Biochemist: The target is the DNA primase/polymerase bifunctional N-terminal domain-containing protein from Streptomyces.
Target sequence: MTVSWAPRWMCSYSPEVRTVPAGRWWNAVRVPVALGAPALTALGDATGAVIKDGFGGIMYWLVPPGDGADWRMAGVQVLGAGCHVAVPPLRRTSGPGLYWRVPLSHDRYWTDTARLGAALTSAAQFPAPL
Starting binder sequence: SLKKIVYKIFPIIHKIVLKIIKRILKRLGASDKKINKVRSKVSAILMNEFDKTIEKVEEIEKKQ

In silico complex, binder last:
Amino acid sequence: MTVSWAPRWMCSYSPEVRTVPAGRWWNAVRVPVALGAPALTALGDATGAVIKDGFGGIMYWLVPPGDGADWRMAGVQVLGAGCHVAVPPLRRTSGPGLYWRVPLSHDRYWTDTARLGAALTSAAQFPAPL
Amino acid sequence: SLKKIVYKIFPIIHKIVLKIIKRILKRLGASDKKINKVRSKVSAILMNEFDKTIEKVEEIEKKQ
């Protein structure tokens, strides 16, 4: 196995949106914006790259391949082998539509899977009025 | 303006198209992974057409 594709499989040099397979080089954690926005706030500076689909109301986090596959959180879908994600051009960092809500960087594109899980769990359990 | 119209209408079209695709594929017995793959590819096509449309509209509005 070569990793010659690994940086290019996510770095979109193309001026166009491209469909990227998940599973082999990454897993995508797909969540609705209602859950993902509070989770992003909870992660703060600890977050890695995040794709936002502003038309669909969806956010995707990048995590290492194989990670999150056993999660059983309502509304959270982990996209692995056999799945695909529409990925915006690297330079598209604002909406509307599909864009990098948190851009890729050399030293932080993964989000720590345990931290992401904790942030999503906390956001899902946002307190009802007491 | 024409740009504002595109911004309003495209999300509606994008949502409807992806819902119809999901419904049809589910009735045909497609797996969740197949549905995801097809919807992702269609979404990428639609997003690219949106970007091209916005670029053309911006060029038209700048010529004034």
């Amino acid at each position: 196995m070569t990793v010659s594709w690994a940086p290019r499989w996510m770095c979109s040099y193309s001026p166009e949106v491209r469909t990227v397979p998940a599973g082999r080089w990454w897993n995508a954690v797909r969540v609705p914006v209602a859950l993902g926005a509070p989770a992003l706030t909870a992660l703060g500076d600890a977050t890695g790259a995040v794709i936002k689909d502003g038309f669909g109301g969806i956010m995707y986090w990048l995590v290492p391949p194989g990670d999150g596959a056993d999660w059983r959180m309502a509304g959270v879908q982990v996209l692995g082998a056999g799945c695909h994600v529409a990925v915006p051009p690297l330079r598209r960092t604002s909406g509307p539509g599909l864009y990098w809500r948190v851009p890729l960087s050399h030293d932080r594109y993964w989000t720590d899977t345990a931290r992401l899980g904790a942030a999503l769990t906390s956001a899902a359990q946002f307190p009802a009025p007491l | 303006s024409l740009k504002k119209i595109v911004y309003k209408i495209f999300p509606i079209i994008h949502k409807i198209v992806l819902k119809i695709i999901k419904r049809i594929l589910k009735r045909l017995g497609a797996s969740d992974k197949k549905i995801n793959k097809v919807r992702s590819k269609v979404s990428a096509i639609l997003m690219n057409e949106f970007d091209k449309t916005i670029e053309k509209v911006e060029e038209i509005e700048k010529k004034q």
The structures are computed, and whether a candidate counts as a better binder is judged from interface scores on those predicted structures, not from a measurement. The first edit is K52H, in the binder's helix 2. What does K52 do beforehand, and what follows?

Structural biologist: The starting design has no settled predicted pose on the target, so no contact can be assigned to K52. Predicted affinity stays level with H52, and the baseline keeps K52. The candidate has no reliable pose either, so the contacts cannot say why the swap is neutral.

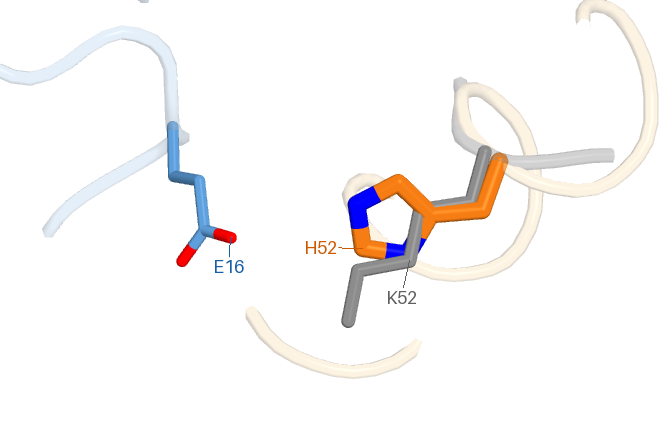
Close-up of K52H on the binder, with the old side chain in gray, the new one in orange and the target's E16 in blue. These views use one predicted model apiece and draw its polar contacts as dashes; the text counts only contacts that most of the models share.

Biochemist: Next is P11K, in the middle of helix 1. What is P11 doing, and what does lysine change?

Structural biologist: P11 has no dependable contact, again for want of a settled pose. With K11, predicted affinity rises sharply, and this candidate becomes the baseline. A confident pose now appears, with K11 lying against the target's F55. Proline has no backbone N-H to give to a helix's hydrogen bonding, so removing it probably steadies helix 1.

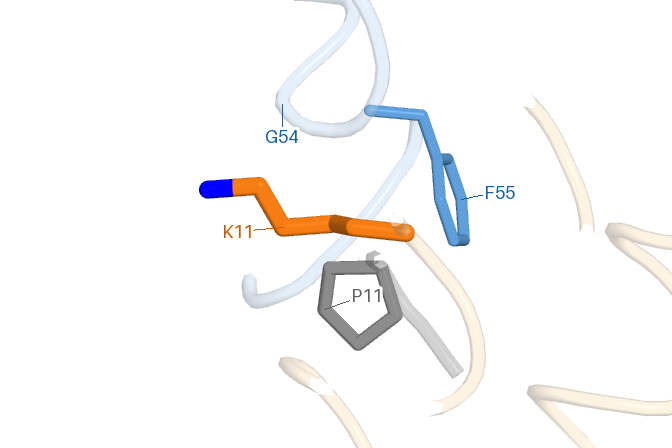
Close-up of P11K on the binder, with the target's G54 and F55.

Biochemist: Y7D is also in helix 1. What would the tyrosine be giving up?

Structural biologist: The side chain of Y7 hydrogen-bonds the backbone of the target's G54, and its ring rests against F55 and P96. The Y7D candidate is expected to be a much weaker binder, so Y7 stays. D7 only grazes F55 and P96 and loses the G54 bond, although the binder's F10 now packs against F55. A small, charged side chain is probably a poor stand-in for an aromatic ring beside a phenylalanine and a proline.

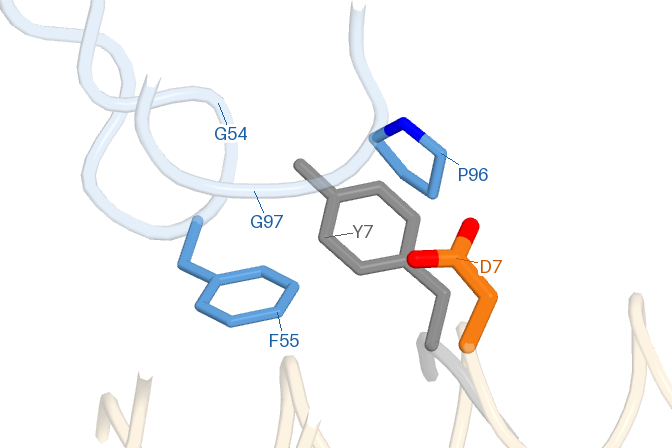
Close-up of Y7D on the binder, with the target's G54, F55, P96 and G97.

Biochemist: Now three edits in helix 2 together: K33Y, K41R and D51P. What do the original residues touch?

Structural biologist: K33 packs against the target's G82, K41 makes slight contact with T19, and D51 forms a salt bridge with R92. Predicted affinity falls, and the baseline is unchanged. Y33 still packs on G82 and R41 still has only a light touch on T19, but P51 hardly meets R92. The lost charge pairing is the visible difference, and a proline within a helix may add to the harm. Since the edits came together, that remains a suspicion.

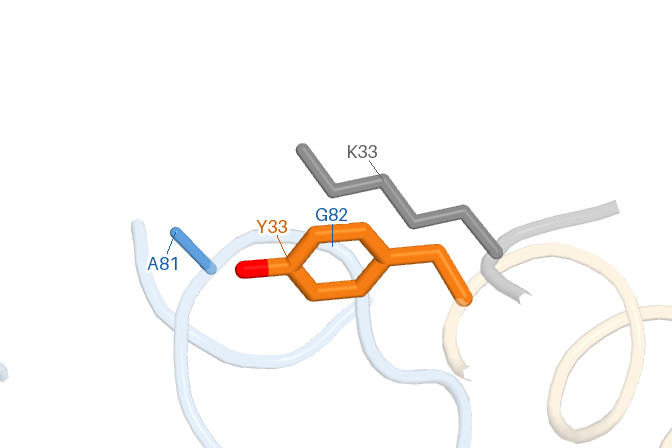
Close-up of K33Y on the binder, with the target's A81 and G82.

Biochemist: The next candidate combines F10L in helix 1 with M47L and N48D in helix 2. What is at stake?

Structural biologist: F10 has a faint contact with the target's F55. M47 packs against V17, F55 and L98. N48 packs on E16 and V17, and its side chain hydrogen-bonds the backbone of V17. The triple edit is expected to bind far more weakly, so it is set aside. L10 does pack on F55, and L47 reaches D53, F55, A86 and L98, but D48 keeps only V17. The whole pose also shifts, so no single edit can be blamed. One plausible strain is D48's negative charge so near the target's E16.

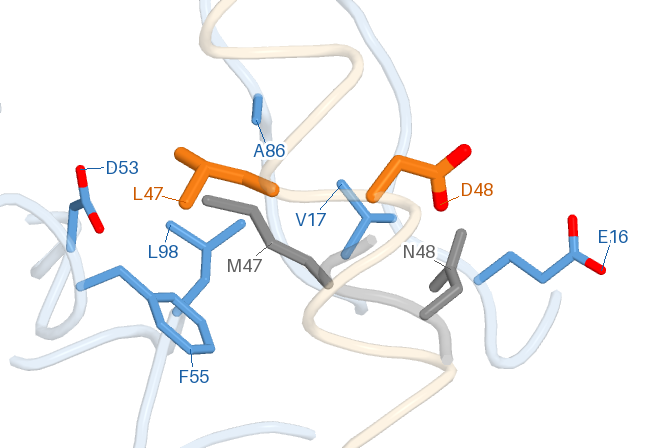
Close-up of M47L and N48D on the binder, with the target's E16, V17, D53, F55, A86 and L98.

Biochemist: Then K37S and K41H, both in helix 2. What do the two lysines contribute?

Structural biologist: K37 packs on the target's H84, while K41 only just meets T19. With both replaced, predicted affinity rises, and S37 and H41 enter the baseline. S37 hydrogen-bonds H84 and still packs on it. H41 hydrogen-bonds T19 and packs against T19 and H84. Shorter polar side chains seem to suit this patch better than long charged ones, though the pair does not show which edit matters more.

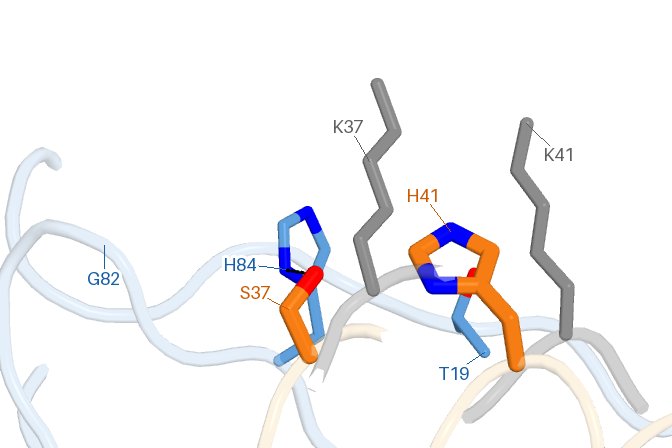
Close-up of K37S and K41H on the binder, with the target's T19, G82 and H84.

Biochemist: From there, N36H, H41N and D51Q go in together, all in helix 2. What does N36 hold?

Structural biologist: N36 packs on the target's C83, and its side chain hydrogen-bonds the backbone of H84. H41 has the T19 and H84 contacts just described, and D51 has its salt bridge with R92. This candidate is expected to be a weaker binder, and the baseline stands. H36 merely brushes H84, N41 keeps T19 but loses H84, and Q51 packs on R92 without a charge to pair with it. New contacts from S37 and A44 don't make up the difference. Lost polar and charged pairing is a reasonable reading, with the blame unassigned.

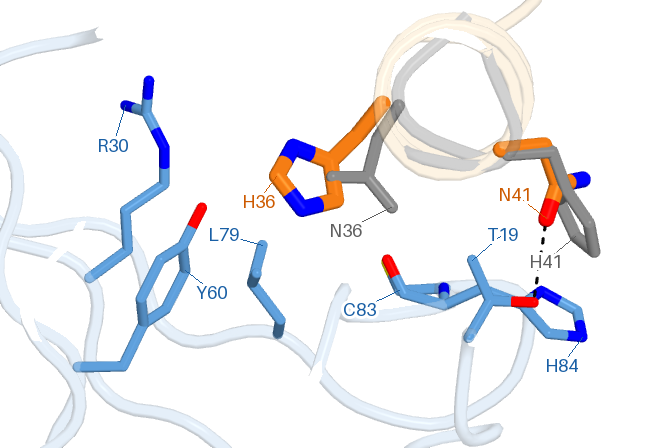
Close-up of N36H and H41N on the binder, with the target's T19, R30, Y60, L79, C83 and H84.

Biochemist: N48S comes alone. What does asparagine do here that serine might or might not?

Structural biologist: N48 packs on the target's E16 and V17 and hydrogen-bonds the backbone of V17 through its side chain. Swapping it for serine makes predicted affinity drop steeply, so N48 stays. S48 keeps the hydrogen bond and the E16 contact but no longer packs on V17. Serine is smaller, which probably leaves that contact unfilled. New salt bridges from the binder's K52 to E16 and E55 to R91 do not rescue the candidate.

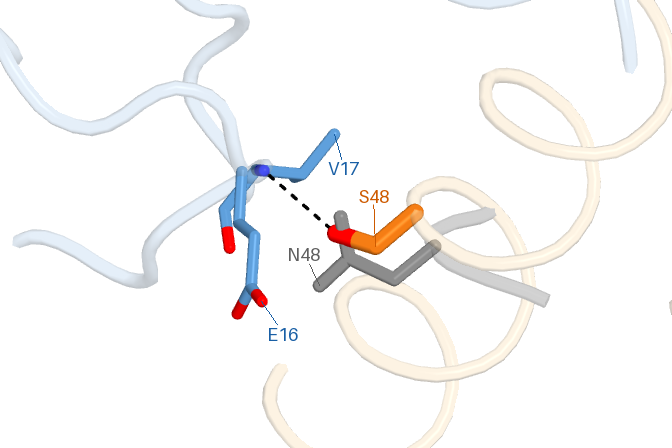
Close-up of N48S on the binder, with the target's E16 and V17.

Biochemist: Y7D returns, this time with H14Y and K15R, all in helix 1. What do positions 14 and 15 offer before the change?

Structural biologist: H14 packs on the target's F55, and K15 has no steady contact. Y7 still hydrogen-bonds the backbone of G54 and packs on F55, P96 and G97. The trio is expected to be a stronger binder and becomes the baseline. D7 keeps only P96. Y14, however, hydrogen-bonds D53 and packs on D53, F55 and G56, while R15 packs on F55 and hydrogen-bonds its backbone. The new contacts around F55 may outweigh what is lost at position 7, where aspartate alone did badly.

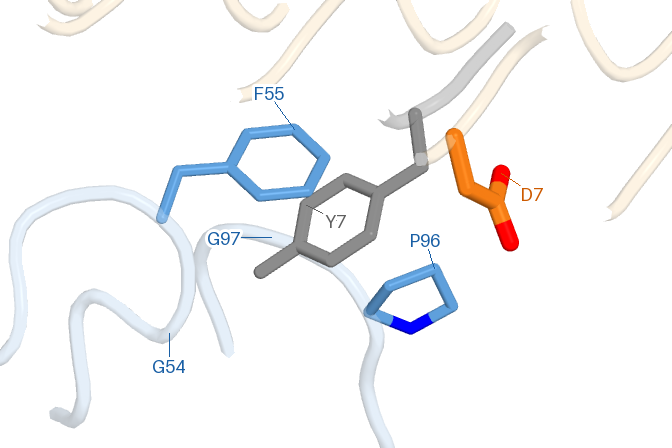
Close-up of Y7D on the binder, with the target's G54, F55, P96 and G97.

Biochemist: Next, F10M in helix 1 with S40Y and F50V in helix 2. What do those three touch?

Structural biologist: F10 packs on the target's F55, and F50 on F55 and P96. S40 packs on H84 and V85, and its side chain hydrogen-bonds the backbone of H84. Predicted affinity collapses with the three edits, and none is kept. There is no longer a confident pose, so the new side chains have no contacts to compare. The loss of two aromatic rings near F55 and the added bulk at position 40 are both suspects, and nothing here separates them.

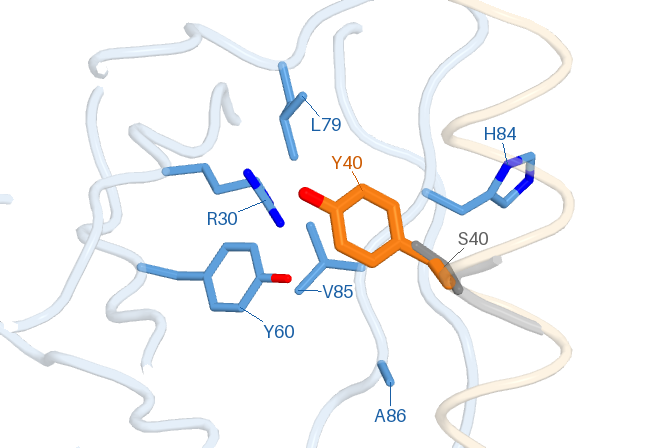
Close-up of S40Y, the variant laid onto the earlier design's pose, with the target's R30, Y60, L79, H84, V85 and A86.

Biochemist: F10Y and Y14A in helix 1 are joined by H41Y in helix 2. What does the baseline have at those places?

Structural biologist: F10 packs on the target's F55. Y14 hydrogen-bonds D53 and packs on D53, F55 and G56. H41 hydrogen-bonds T19 and packs on T19 and H84. The candidate is expected to be a far weaker binder, and the baseline holds. Its pose is not confident, so no new contacts can be read. Alanine at 14 has little side chain with which to reach F55 or D53, which may contribute, but the other two edits could matter as much.

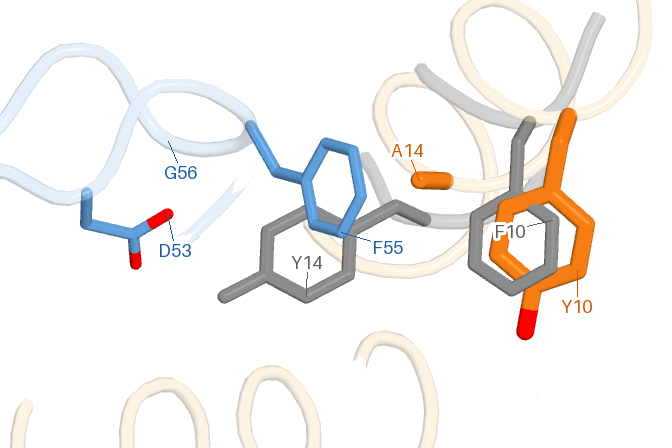
Close-up of Y14A and F10Y on the binder, with the target's D53, F55 and G56.

Biochemist: Helix 2 again: K33N, M47Q and N48H. What are they replacing?

Structural biologist: K33 packs on the target's G82 and C83 and hydrogen-bonds the backbone of A81. M47 packs on V17, F55, G97 and L98. N48 has its E16 and V17 contacts. Predicted affinity falls heavily, and all three originals remain. N33 keeps the A81 bond and C83. Q47 loses F55, though it gains a hydrogen bond to the backbone of L98. H48 scarcely meets E16 and loses V17 altogether. That last loss fits the poor showing of N48S by itself, but the share due to each edit is unknown.

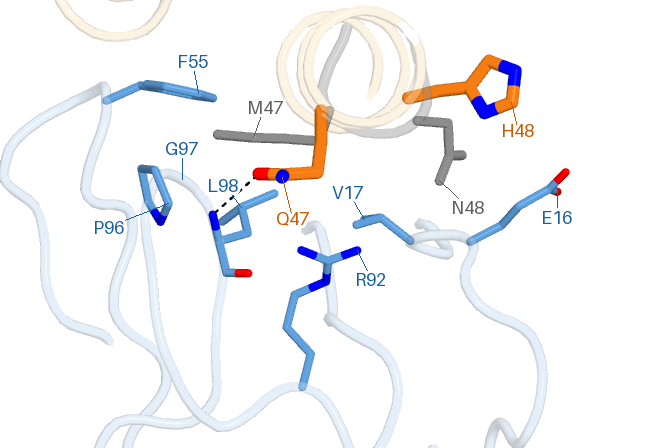
Close-up of M47Q and N48H on the binder, with the target's E16, V17, F55, R92, P96, G97 and L98.

Biochemist: S40A, D51L and I54E also sit in helix 2. What would change hands?

Structural biologist: S40 packs on the target's H84 and V85 and hydrogen-bonds the backbone of H84. D51 holds the salt bridge with R92, and I54 has no steady contact. With this set, predicted affinity rises, and the candidate is the new baseline. A40 gives up the hydrogen bond but still packs on H84 and V85. L51 packs on R92, and E54 now forms the salt bridge with it. The likely gain is that R92 keeps a negative partner while also being packed against, though the three edits are not separated.

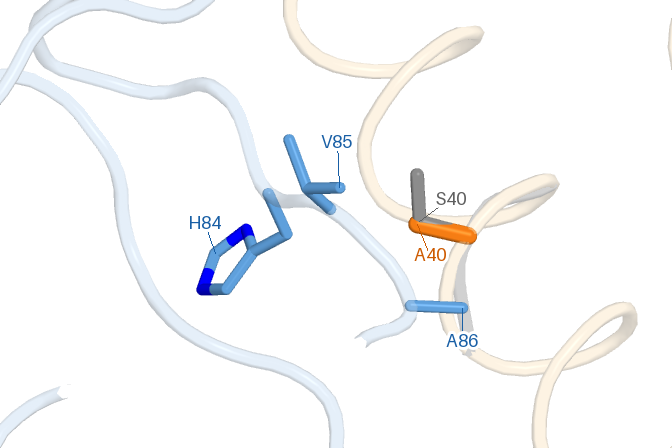
Close-up of S40A on the binder, with the target's H84, V85 and A86.

Biochemist: Now Y14N and R15Q in helix 1, with S43G in helix 2. What is S43 doing?

Structural biologist: Very little: it lightly touches the target's A86. Y14 has its contacts with D53, F55 and G56, and R15 packs on F55 and hydrogen-bonds its backbone. Predicted affinity is essentially unchanged, so the baseline is kept. N14 still packs on F55, Q15 keeps the backbone bond, and G43 touches nothing steadily. Holding on to F55 may be enough to offset the other losses.

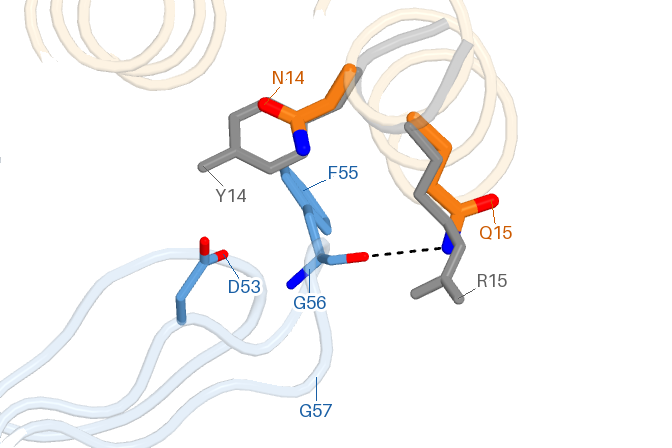
Close-up of Y14N and R15Q on the binder, with the target's D53, F55, G56 and G57.

Biochemist: H41V and L51K come next, both in helix 2. What happens to their contacts?

Structural biologist: H41 begins with the hydrogen bond to the target's T19 and packing on T19 and H84, and L51 begins packed on R92. The candidate is expected to bind about as well as the baseline, which stays put. V41 packs on T19 only, and K51 hydrogen-bonds the backbone of P15. The binder's R39 also gains a salt bridge with D53 and a hydrogen bond to Y60. These gains may balance the losses.

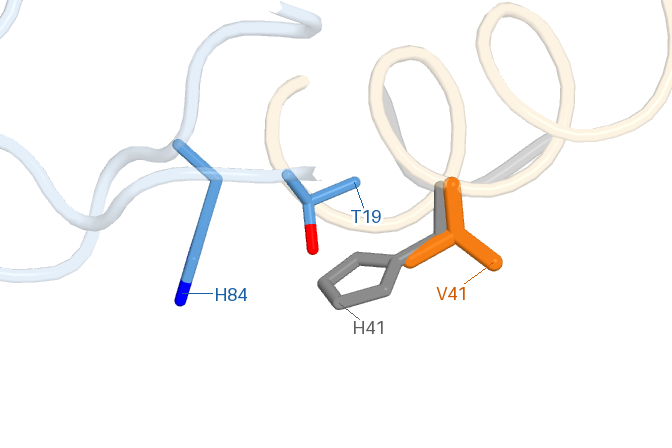
Close-up of H41V on the binder, with the target's T19 and H84.

Biochemist: And F50Y, alone in helix 2?

Structural biologist: F50 packs on the target's F55 and P96. Predicted affinity holds steady with tyrosine, and F50 remains. Y50 packs on the same two residues, and R39 again forms a salt bridge with D53. The retained aromatic ring probably explains why so little changes.

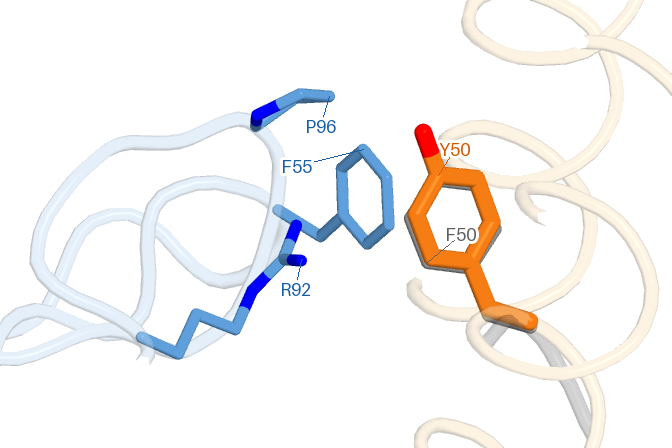
Close-up of F50Y on the binder, with the target's F55, R92 and P96.

Biochemist: Which candidate is best overall?

Structural biologist: The one that brought in S40A, D51L and I54E, on top of P11K, K37S, K41H, Y7D, H14Y and K15R. It is expected to be a far stronger binder than the starting design, and its predicted pose is confident.
Best binder sequence: SLKKIVDKIFKIIYRIVLKIIKRILKRLGASDKKINSVRAHVSAILMNEFLKTEEKVEEIEKKQ

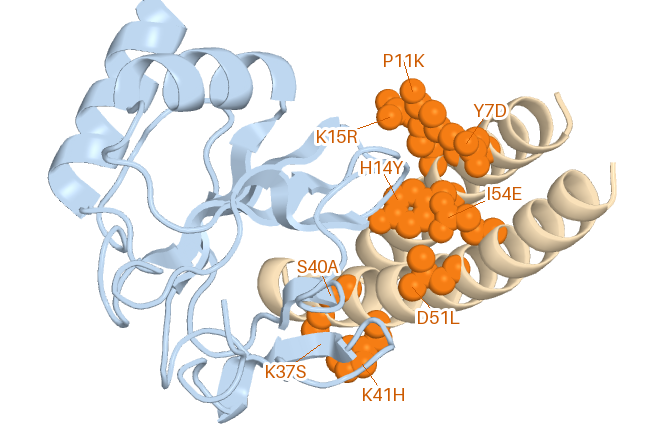
The whole final complex, with the target in pale blue, the binder in pale orange and the side chains that differ from the start as orange spheres.

Biochemist: So what does this target want from a binder?

Structural biologist: The predictions favor two helices gathered around the target's F55. F10, K11, Y14 and R15 reach it from helix 1, and M47 and F50 from helix 2. Position 50 wants an aromatic ring, since phenylalanine and tyrosine do equally well. Position 14 favors a side chain that can still reach F55: asparagine holds level in a group of edits, while alanine appears in a failed one. Position 11 should not be proline, which is one of the clearest single-edit results.

N48 is the other clear case. Serine alone is costly, and aspartate and histidine both appear in much weaker candidates, so the predictions favor keeping asparagine against E16 and V17. M47 is best left as it is, with the caution that its replacements were only tried alongside changes at 48.

Near T19 and H84, the predictions favor modest side chains: S37, a small residue at 40, and histidine at 41, where valine also holds level in a pair. R92 seems to want a negative partner, from D51 or E54. Position 7 depends on its surroundings: aspartate alone is harmful, yet it is tolerated once Y14 and R15 are present. What to avoid, then, is proline inside the helices, lost packing on V17, and leaving R92 without an acidic partner, this last with more doubt because those edits always came in groups.